Student: The target is a nuclear transport factor 2 family protein from Pseudoalteromonas phenolica.

Target sequence: MLNLKSSLQVIAFAAVVSFSGASSAKATFNAEHNDIVKTVNSYFKGIAESDEGLIAQAFELENGHIKSIVTDKETGKQSIRSQTLGDFAKIFKQPTKDHWQAHILSIDVVDEQMAMVKLNFETSKTHYIDYLVLYKFNDAWRIVNKTFVAKPRT

Starting binder: SEEEEKEISNLLFNIEFIVENLYGPESEIIMSVIKRNIKGKKSSEAIDILKEYLSLFEKELEEDED

Predicted structure:
Amino acid sequence: MLNLKSSLQVIAFAAVVSFSGASSAKATFNAEHNDIVKTVNSYFKGIAESDEGLIAQAFELENGHIKSIVTDKETGKQSIRSQTLGDFAKIFKQPTKDHWQAHILSIDVVDEQMAMVKLNFETSKTHYIDYLVLYKFNDAWRIVNKTFVAKPRT
Amino acid sequence: SEEEEKEISNLLFNIEFIVENLYGPESEIIMSVIKRNIKGKKSSEAIDILKEYLSLFEKELEEDED
Repeated sequence: MLNLKSSLQVIAFAAVVSFSGASSAKATFNAEHNDIVKTVNSYFKGIAESDEGLIAQAFELENGHIKSIVTDKETGKQSIRSQTLGDFAKIFKQPTKDHWQAHILSIDVVDEQMAMVKLNFETSKTHYIDYLVLYKFNDAWRIVNKTFVAKPRT
Repeated sequence: SEEEEKEISNLLFNIEFIVENLYGPESEIIMSVIKRNIKGKKSSEAIDILKEYLSLFEKELEEDED
């Protein structure tokens, strides 16, 4: 009986199958990254160009939210303000040709279902970091939450 | 006209005050967008655009008070 040789054959076969599966998973992961990037670019360009149509392609308008830290000027008390992304998008109705720069710093993806994107958004005075949470549903990636912080540029 | 330019300045000041209260540090982006939207426009057209923004933000401010 060839006990040792049979064990080695089983291990080698299993390794080949695992390698093939990993290659297929990587290809799917790259496709989701590209689609997420398209959604984030639509958001960024929509803000920078003041284009509500581009923003609407990126956002879950009805149930998505932007959350802001706001300070009461009289008391100094901070609170969280929440607004739907549909209402936020209404600000950007006057398309312009000017633009700002943004860079995706990271994308963290959970299967074909959820992602978080860290985005650097720069104006002439200020450096913003956005955290964008996205779901995939109805065959599209949509931003469902936007939070941010601002830092002066150095 | 001088009257129209003064009205533009007053509208921008009022809008900025409200936007700072609603959006905190993102107010700089929002005000930059608004200022770009009126750049190069006739004063009368700029006033109309700014009045639309003021109405939008006043509505948002009223909803927060409840």

Tutor: Every structure and effect on binding here is computed, not measured.

Student: In the binder's second helix, Ile30 packs against target Ile91, while Arg36 hydrogen-bonds to the target's Ala48 backbone and lies against Asp98 and Trp100. Could Ile30Leu with Arg36Lys cost the binder some grip?

Tutor: Yes, the predicted grip loosens greatly, leaving no reliable bound structure. Both substitutions are conservative, so shape may matter beyond charge and hydrophobicity, but neither can be blamed alone.

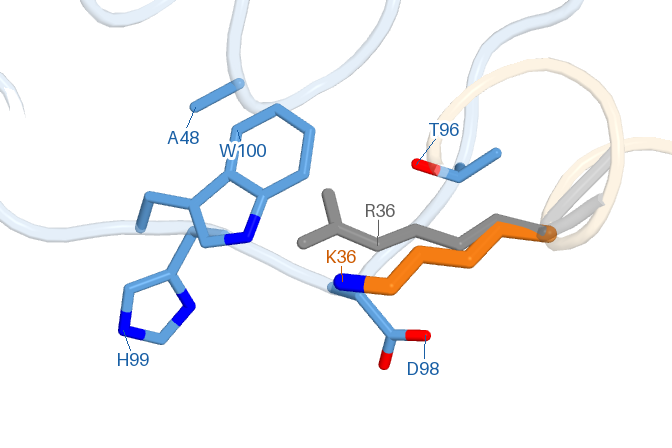
Arg36Lys on the baseline pose near target Ala48, Asp98 and Trp100, with the old side chain gray, the new one orange and target residues blue. Throughout, dashed lines are the polar contacts of just the one model drawn; a bond that most other predictions lack is treated as absent in the text.

Student: First-helix Tyr23 hydrogen-bonds to target Gln83 and packs against Phe88 and Ile91. Second-helix Glu28 hydrogen-bonds to target Thr123, Thr126 and Tyr128. Does the Tyr23Glu, Glu28Lys variant enhance binding?

Tutor: No, predicted binding falls sharply, with no dependable pose. Placing a charge against hydrophobic residues and removing a hydrogen-bond acceptor could each be costly.

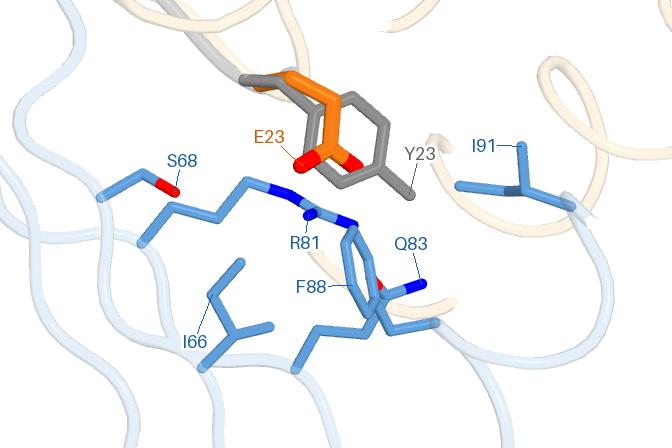
Tyr23Glu on the baseline pose near target Gln83, Phe88 and Ile91.

Student: Second-helix Glu26 forms a salt bridge with target Lys146 and rests against Phe148. Is binding lower or higher after Glu26Leu?

Tutor: Higher, by prediction, and this becomes the baseline. Leucine packs against target Phe88, Tyr128 and Phe148. Covering those rings plausibly outweighs losing the salt bridge and binder Phe17's contact with target Lys73.

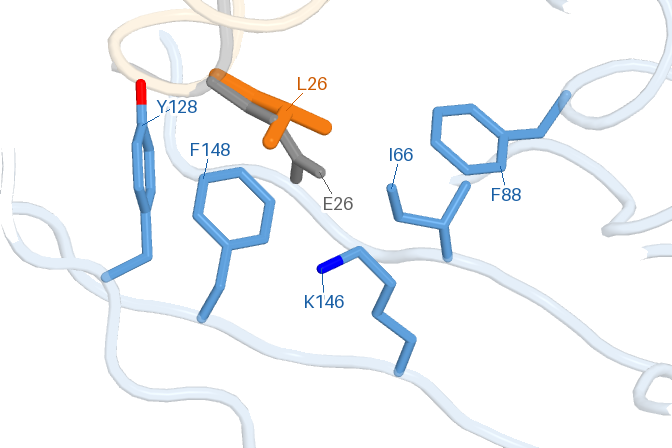
Glu26Leu among target Phe88, Tyr128, Lys146 and Phe148.

Student: Glu28 now hydrogen-bonds to target Thr126, and third-helix Leu56 packs against target Lys90 and Ile91. True or false: Glu28Met with Leu56Ile makes a weaker binder.

Tutor: True, it is predicted to be much weaker and has no trustworthy placement. Methionine cannot match a carboxylate's hydrogen bonding, though isoleucine's different branching might also disturb packing.

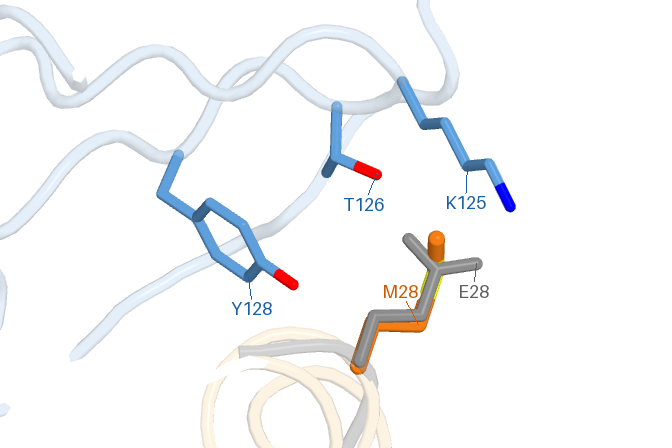
Glu28Met on the baseline pose near target Lys125, Thr126 and Tyr128.

Student: Second-helix Asn37 hydrogen-bonds to target Ser50, and Ile49 in the third helix just brushes target Gln94. Would Asn37Gln with Ile49Glu strengthen the grip?

Tutor: No, computed binding stays roughly where it was, so the baseline stands. Gln37 keeps the Ser50 bond and reaches Gln94's backbone, while Glu49 remains peripheral. Gains may be offset by losses elsewhere, including binder Arg36's bond to target Ala48.

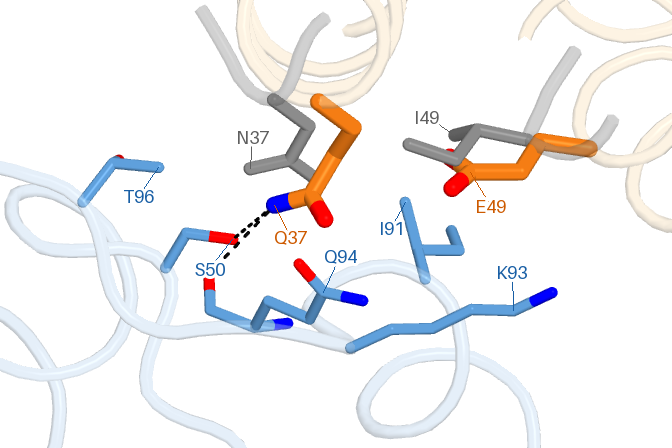
Asn37Gln and Ile49Glu near target Ser50, Lys93 and Gln94.

Student: Val33, within the second helix, packs against target Phe92 and Trp100. Say what Val33Pro does to the interaction.

Tutor: It loosens the modelled interaction. Proline touches target Ser50 and Trp100 but loses Phe92, and binder Leu26 and Ile29 also shed aromatic contacts. Lacking a backbone amide hydrogen, proline probably distorts the helix.

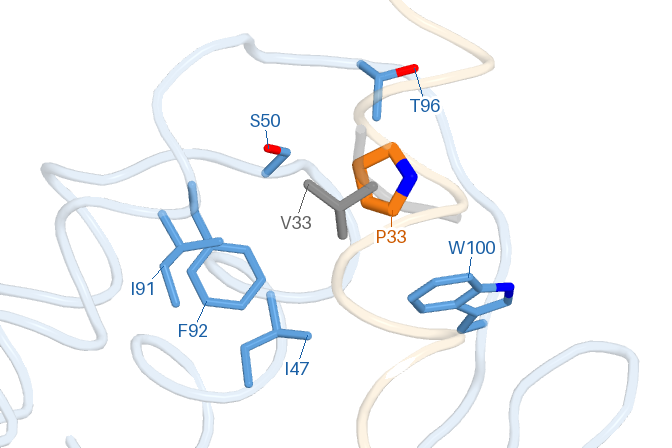
Val33Pro near target Ser50, Phe92 and Trp100.

Student: Pro25, early in the second helix, touches target Ala150 and makes a backbone hydrogen bond to Tyr128. Third-helix Glu60 pairs with target Arg81 and hydrogen-bonds to Gln83, but sits near the like-charged Asp87. Could Pro25Asp with Glu60Ile cost some grip?

Tutor: Yes, the predicted loss is large, and the pose becomes unreliable. Aspartate may suit Pro25's nonpolar surroundings poorly, while isoleucine cannot make Glu60's polar bonds. This variant cannot separate those effects.

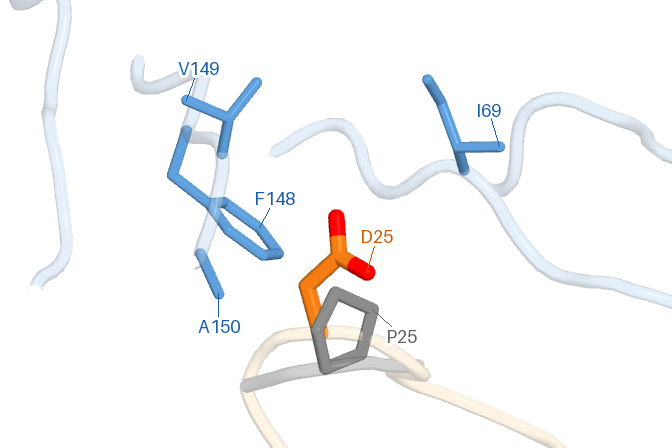
Pro25Asp on the baseline pose near target Phe148 and Ala150.

Student: First-helix Leu22 lies against target Arg81 and bonds to it through the backbone. Third-helix Phe57 packs against target Ile91. Does Leu22Lys with Phe57Arg enhance binding?

Tutor: No, it is expected to reduce binding greatly, with no credible complex. Lysine could repel Arg81, and arginine probably makes a poor partner for hydrophobic Ile91.

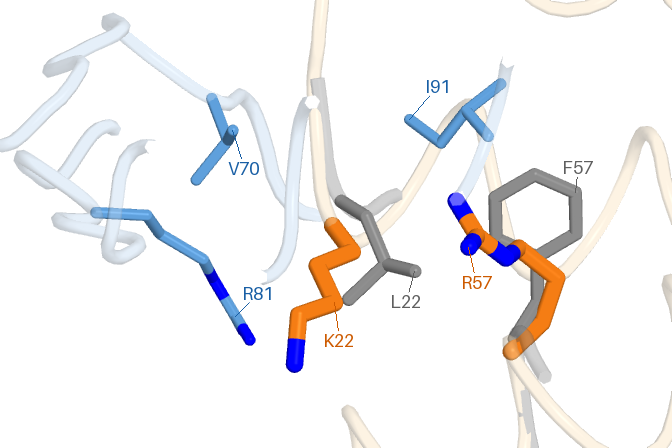
Leu22Lys and Phe57Arg near target Val70, Arg81 and Ile91.

Student: First-helix Phe17 only grazes target Lys73. Arg36 hydrogen-bonds to target Thr96 and the Ala48 backbone, and rests on Trp100. Is binding lower or higher after Phe17Leu with Arg36Leu?

Tutor: Far lower in the prediction, which finds no convincing pose. Leucine cannot supply arginine's hydrogen bonds, making position 36 the likelier cause, although Phe17 might support the binder's fold.

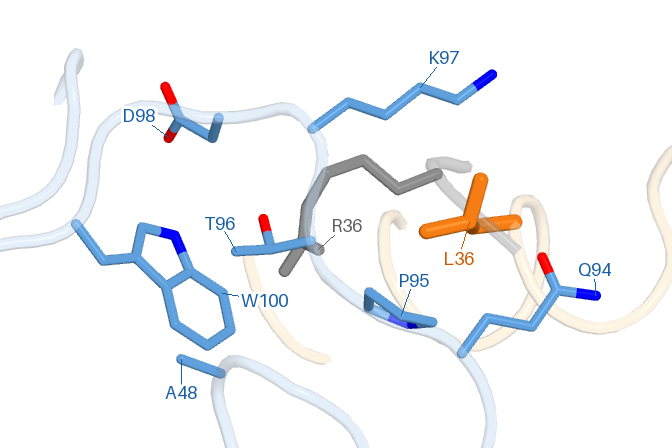
Arg36Leu near target Ala48, Thr96, Asp98 and Trp100.

Student: At the end of the third helix, Glu63 sits near target Asp87, and Asp64 forms a salt bridge with target Arg81. True or false: Glu63Arg with Asp64Ser makes a weaker binder.

Tutor: False, it is predicted to be stronger, and both substitutions enter the baseline. Arg63 pairs with Asp87, and Ser64 hydrogen-bonds to Arg81. Binder Asn21 gains a backbone bond to Arg81, while Glu60 loses its salt bridge there. Turning repulsion into attraction probably helps, though Arg63's share is not isolated.

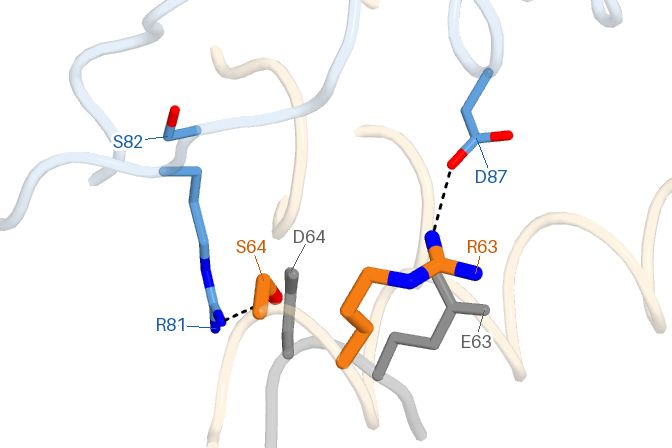
Glu63Arg and Asp64Ser near target Arg81 and Asp87.

Student: Leu26 packs against target Phe88, Tyr128 and Phe148, while third-helix Glu52 hardly reaches target Lys93. Would Leu26Met with Glu52Ile strengthen the grip?

Tutor: No, it weakens the computed grip. Methionine keeps Phe88 and Phe148 and reaches target Ile66 and Lys146, but loses Tyr128. Ile52 remains marginal. These contacts offer no clear explanation.

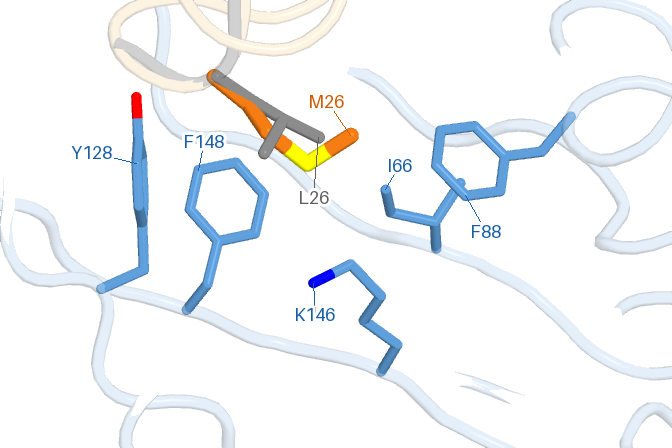
Leu26Met among target Ile66, Phe88, Tyr128, Lys146 and Phe148.

Student: Arg36 bonds to target Ala48 and Thr96 and lies against Asp98 and Trp100. Say what Arg36Glu alone does to the interaction.

Tutor: It loosens the predicted interaction. Glutamate touches only target Lys97, and binder Ser32 loses Trp100. This site seems to prefer a long hydrogen-bond donor, and a negative charge may sit badly near Asp98.

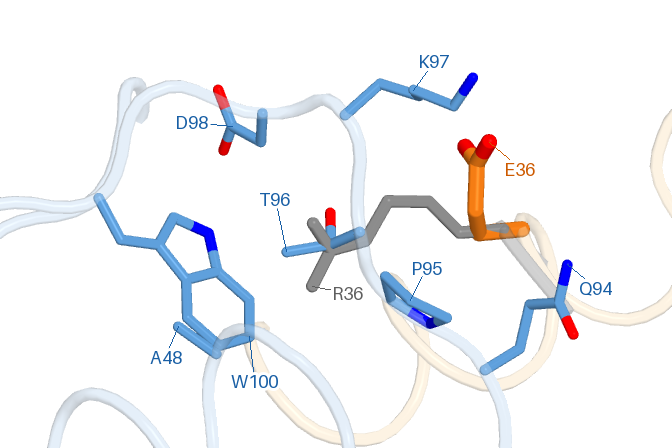
Arg36Glu near target Ala48, Thr96, Lys97, Asp98 and Trp100.

Student: Tyr23 bonds to target Gln83 and packs against Phe88 and Ile91, while Asn37 bonds to target Ser50. Could Tyr23Trp with Asn37Asp cost some grip?

Tutor: Yes, the modelled grip loosens greatly. Tryptophan keeps the packing and adds target Ile66, but loses the Gln83 hydrogen bond, as does binder Glu60. Asp37 leaves Ser50 and touches Gln94. Lost polar bonds or the bulkier ring might be responsible.

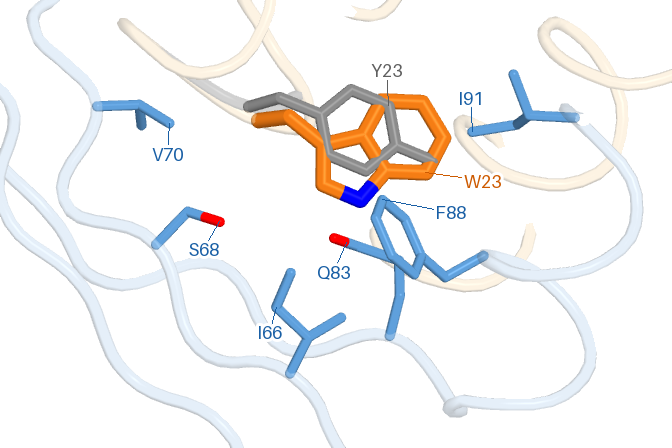
Tyr23Trp near target Ile66, Gln83, Phe88 and Ile91.

Student: Arg36 retains its contacts with target Ala48, Thr96, Asp98 and Trp100. Glu60 bonds to target Gln83, still close to Asp87. Does Arg36Tyr with Glu60Ala enhance binding?

Tutor: No, predicted binding drops steeply, and no reliable pose emerges. A rigid ring probably cannot reproduce arginine's bonding, though alanine also gives up the Gln83 bond.

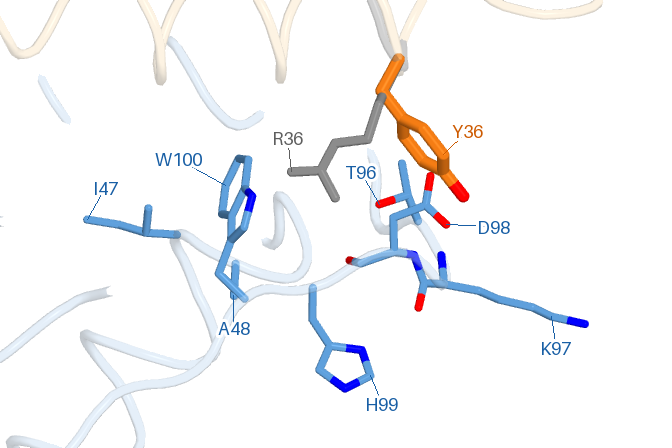
Arg36Tyr on the baseline pose near target Ala48, Thr96, Asp98 and Trp100.

Student: Leu26 sits against target Phe88, Tyr128 and Phe148, and Glu60 against target Gln83, near Asp87. Is binding lower or higher after Leu26Glu with Glu60Ile?

Tutor: Higher, the prediction says, and both join the baseline. The restored Glu26 regains its salt bridge to target Lys146 and packs against Ile66, Phe88 and Phe148. Ile60 rests against Asp87, plausibly relieving repulsion. Binder Tyr23 trades its Gln83 bond for a backbone bond to target Ser68.

Leucine was favored at 26 earlier, so either Ile60 drives this gain or the preference depends on context. The result also points toward Pro25Asp as the trouble in the earlier Glu60Ile pairing, although the baseline has since changed.

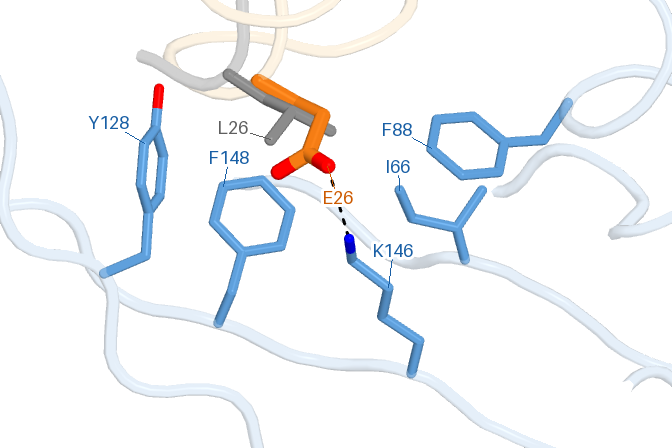
Leu26Glu among target Ile66, Phe88, Lys146 and Phe148.

Student: Glu28 hydrogen-bonds to target Thr123, Thr126 and Tyr128. True or false: Glu28Lys alone makes a weaker binder.

Tutor: True, it is predicted to be far weaker. Lysine finds no stable contact, the binder shifts, and its Glu20 and Asn21 lose their bonds to target Lys73 and Arg81. The target's hydroxyl groups apparently need an acceptor here, which lysine cannot provide.

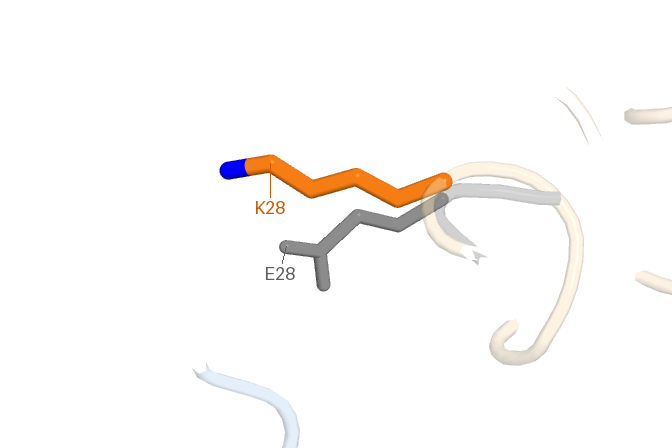
Glu28Lys, with the old binder laid onto the new pose and no target residue close enough to draw.

Student: Which design is best overall?

Tutor: The one carrying Glu60Ile, Glu63Arg and Asp64Ser, with Glu26 as it began. It is predicted to bind far better than the starting design, with a confidently modelled interface.

Final binder: SEEEEKEISNLLFNIEFIVENLYGPESEIIMSVIKRNIKGKKSSEAIDILKEYLSLFEKILERSED

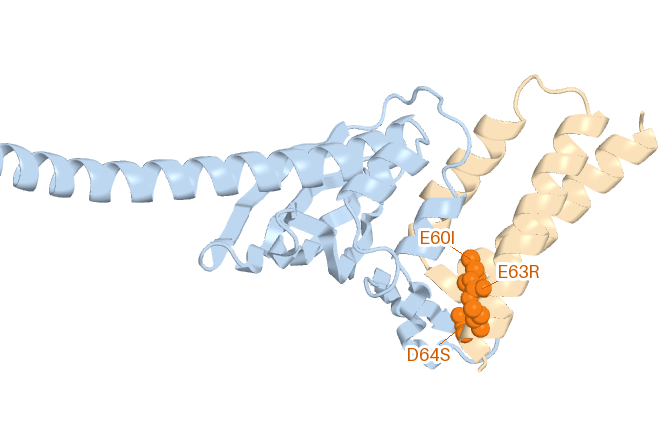
The final complex, with the target pale blue, the binder pale orange and side chains that differ from the start as orange spheres.

Student: What does this target want from a binder?

Tutor: The predictions favor a hydrophobic center flanked by specific polar bonds. Binder Tyr23, Ile30, Tyr53 and Phe57 gather around target Ile91, Pro25 covers target Phe148 and Ala150, and Ile29 and Val33 meet target Trp100. Position 26 can use leucine for packing or glutamate for pairing with target Lys146, depending on context.

On the flanks, they favor glutamate at 28 for the target's hydroxyl cluster and arginine at 36 for target Ala48, Thr96 and Asp98. Near target Asp87, they favor fewer acidic residues, with isoleucine at 60, arginine at 63 and serine at 64, though these were tested only in combinations.

The clearest things to avoid are lysine at 28, glutamate at 36 and proline at 33. Charges at 22, 23, 25 and 57, and tryptophan at 23, also look unfavorable, but that evidence comes only from paired substitutions.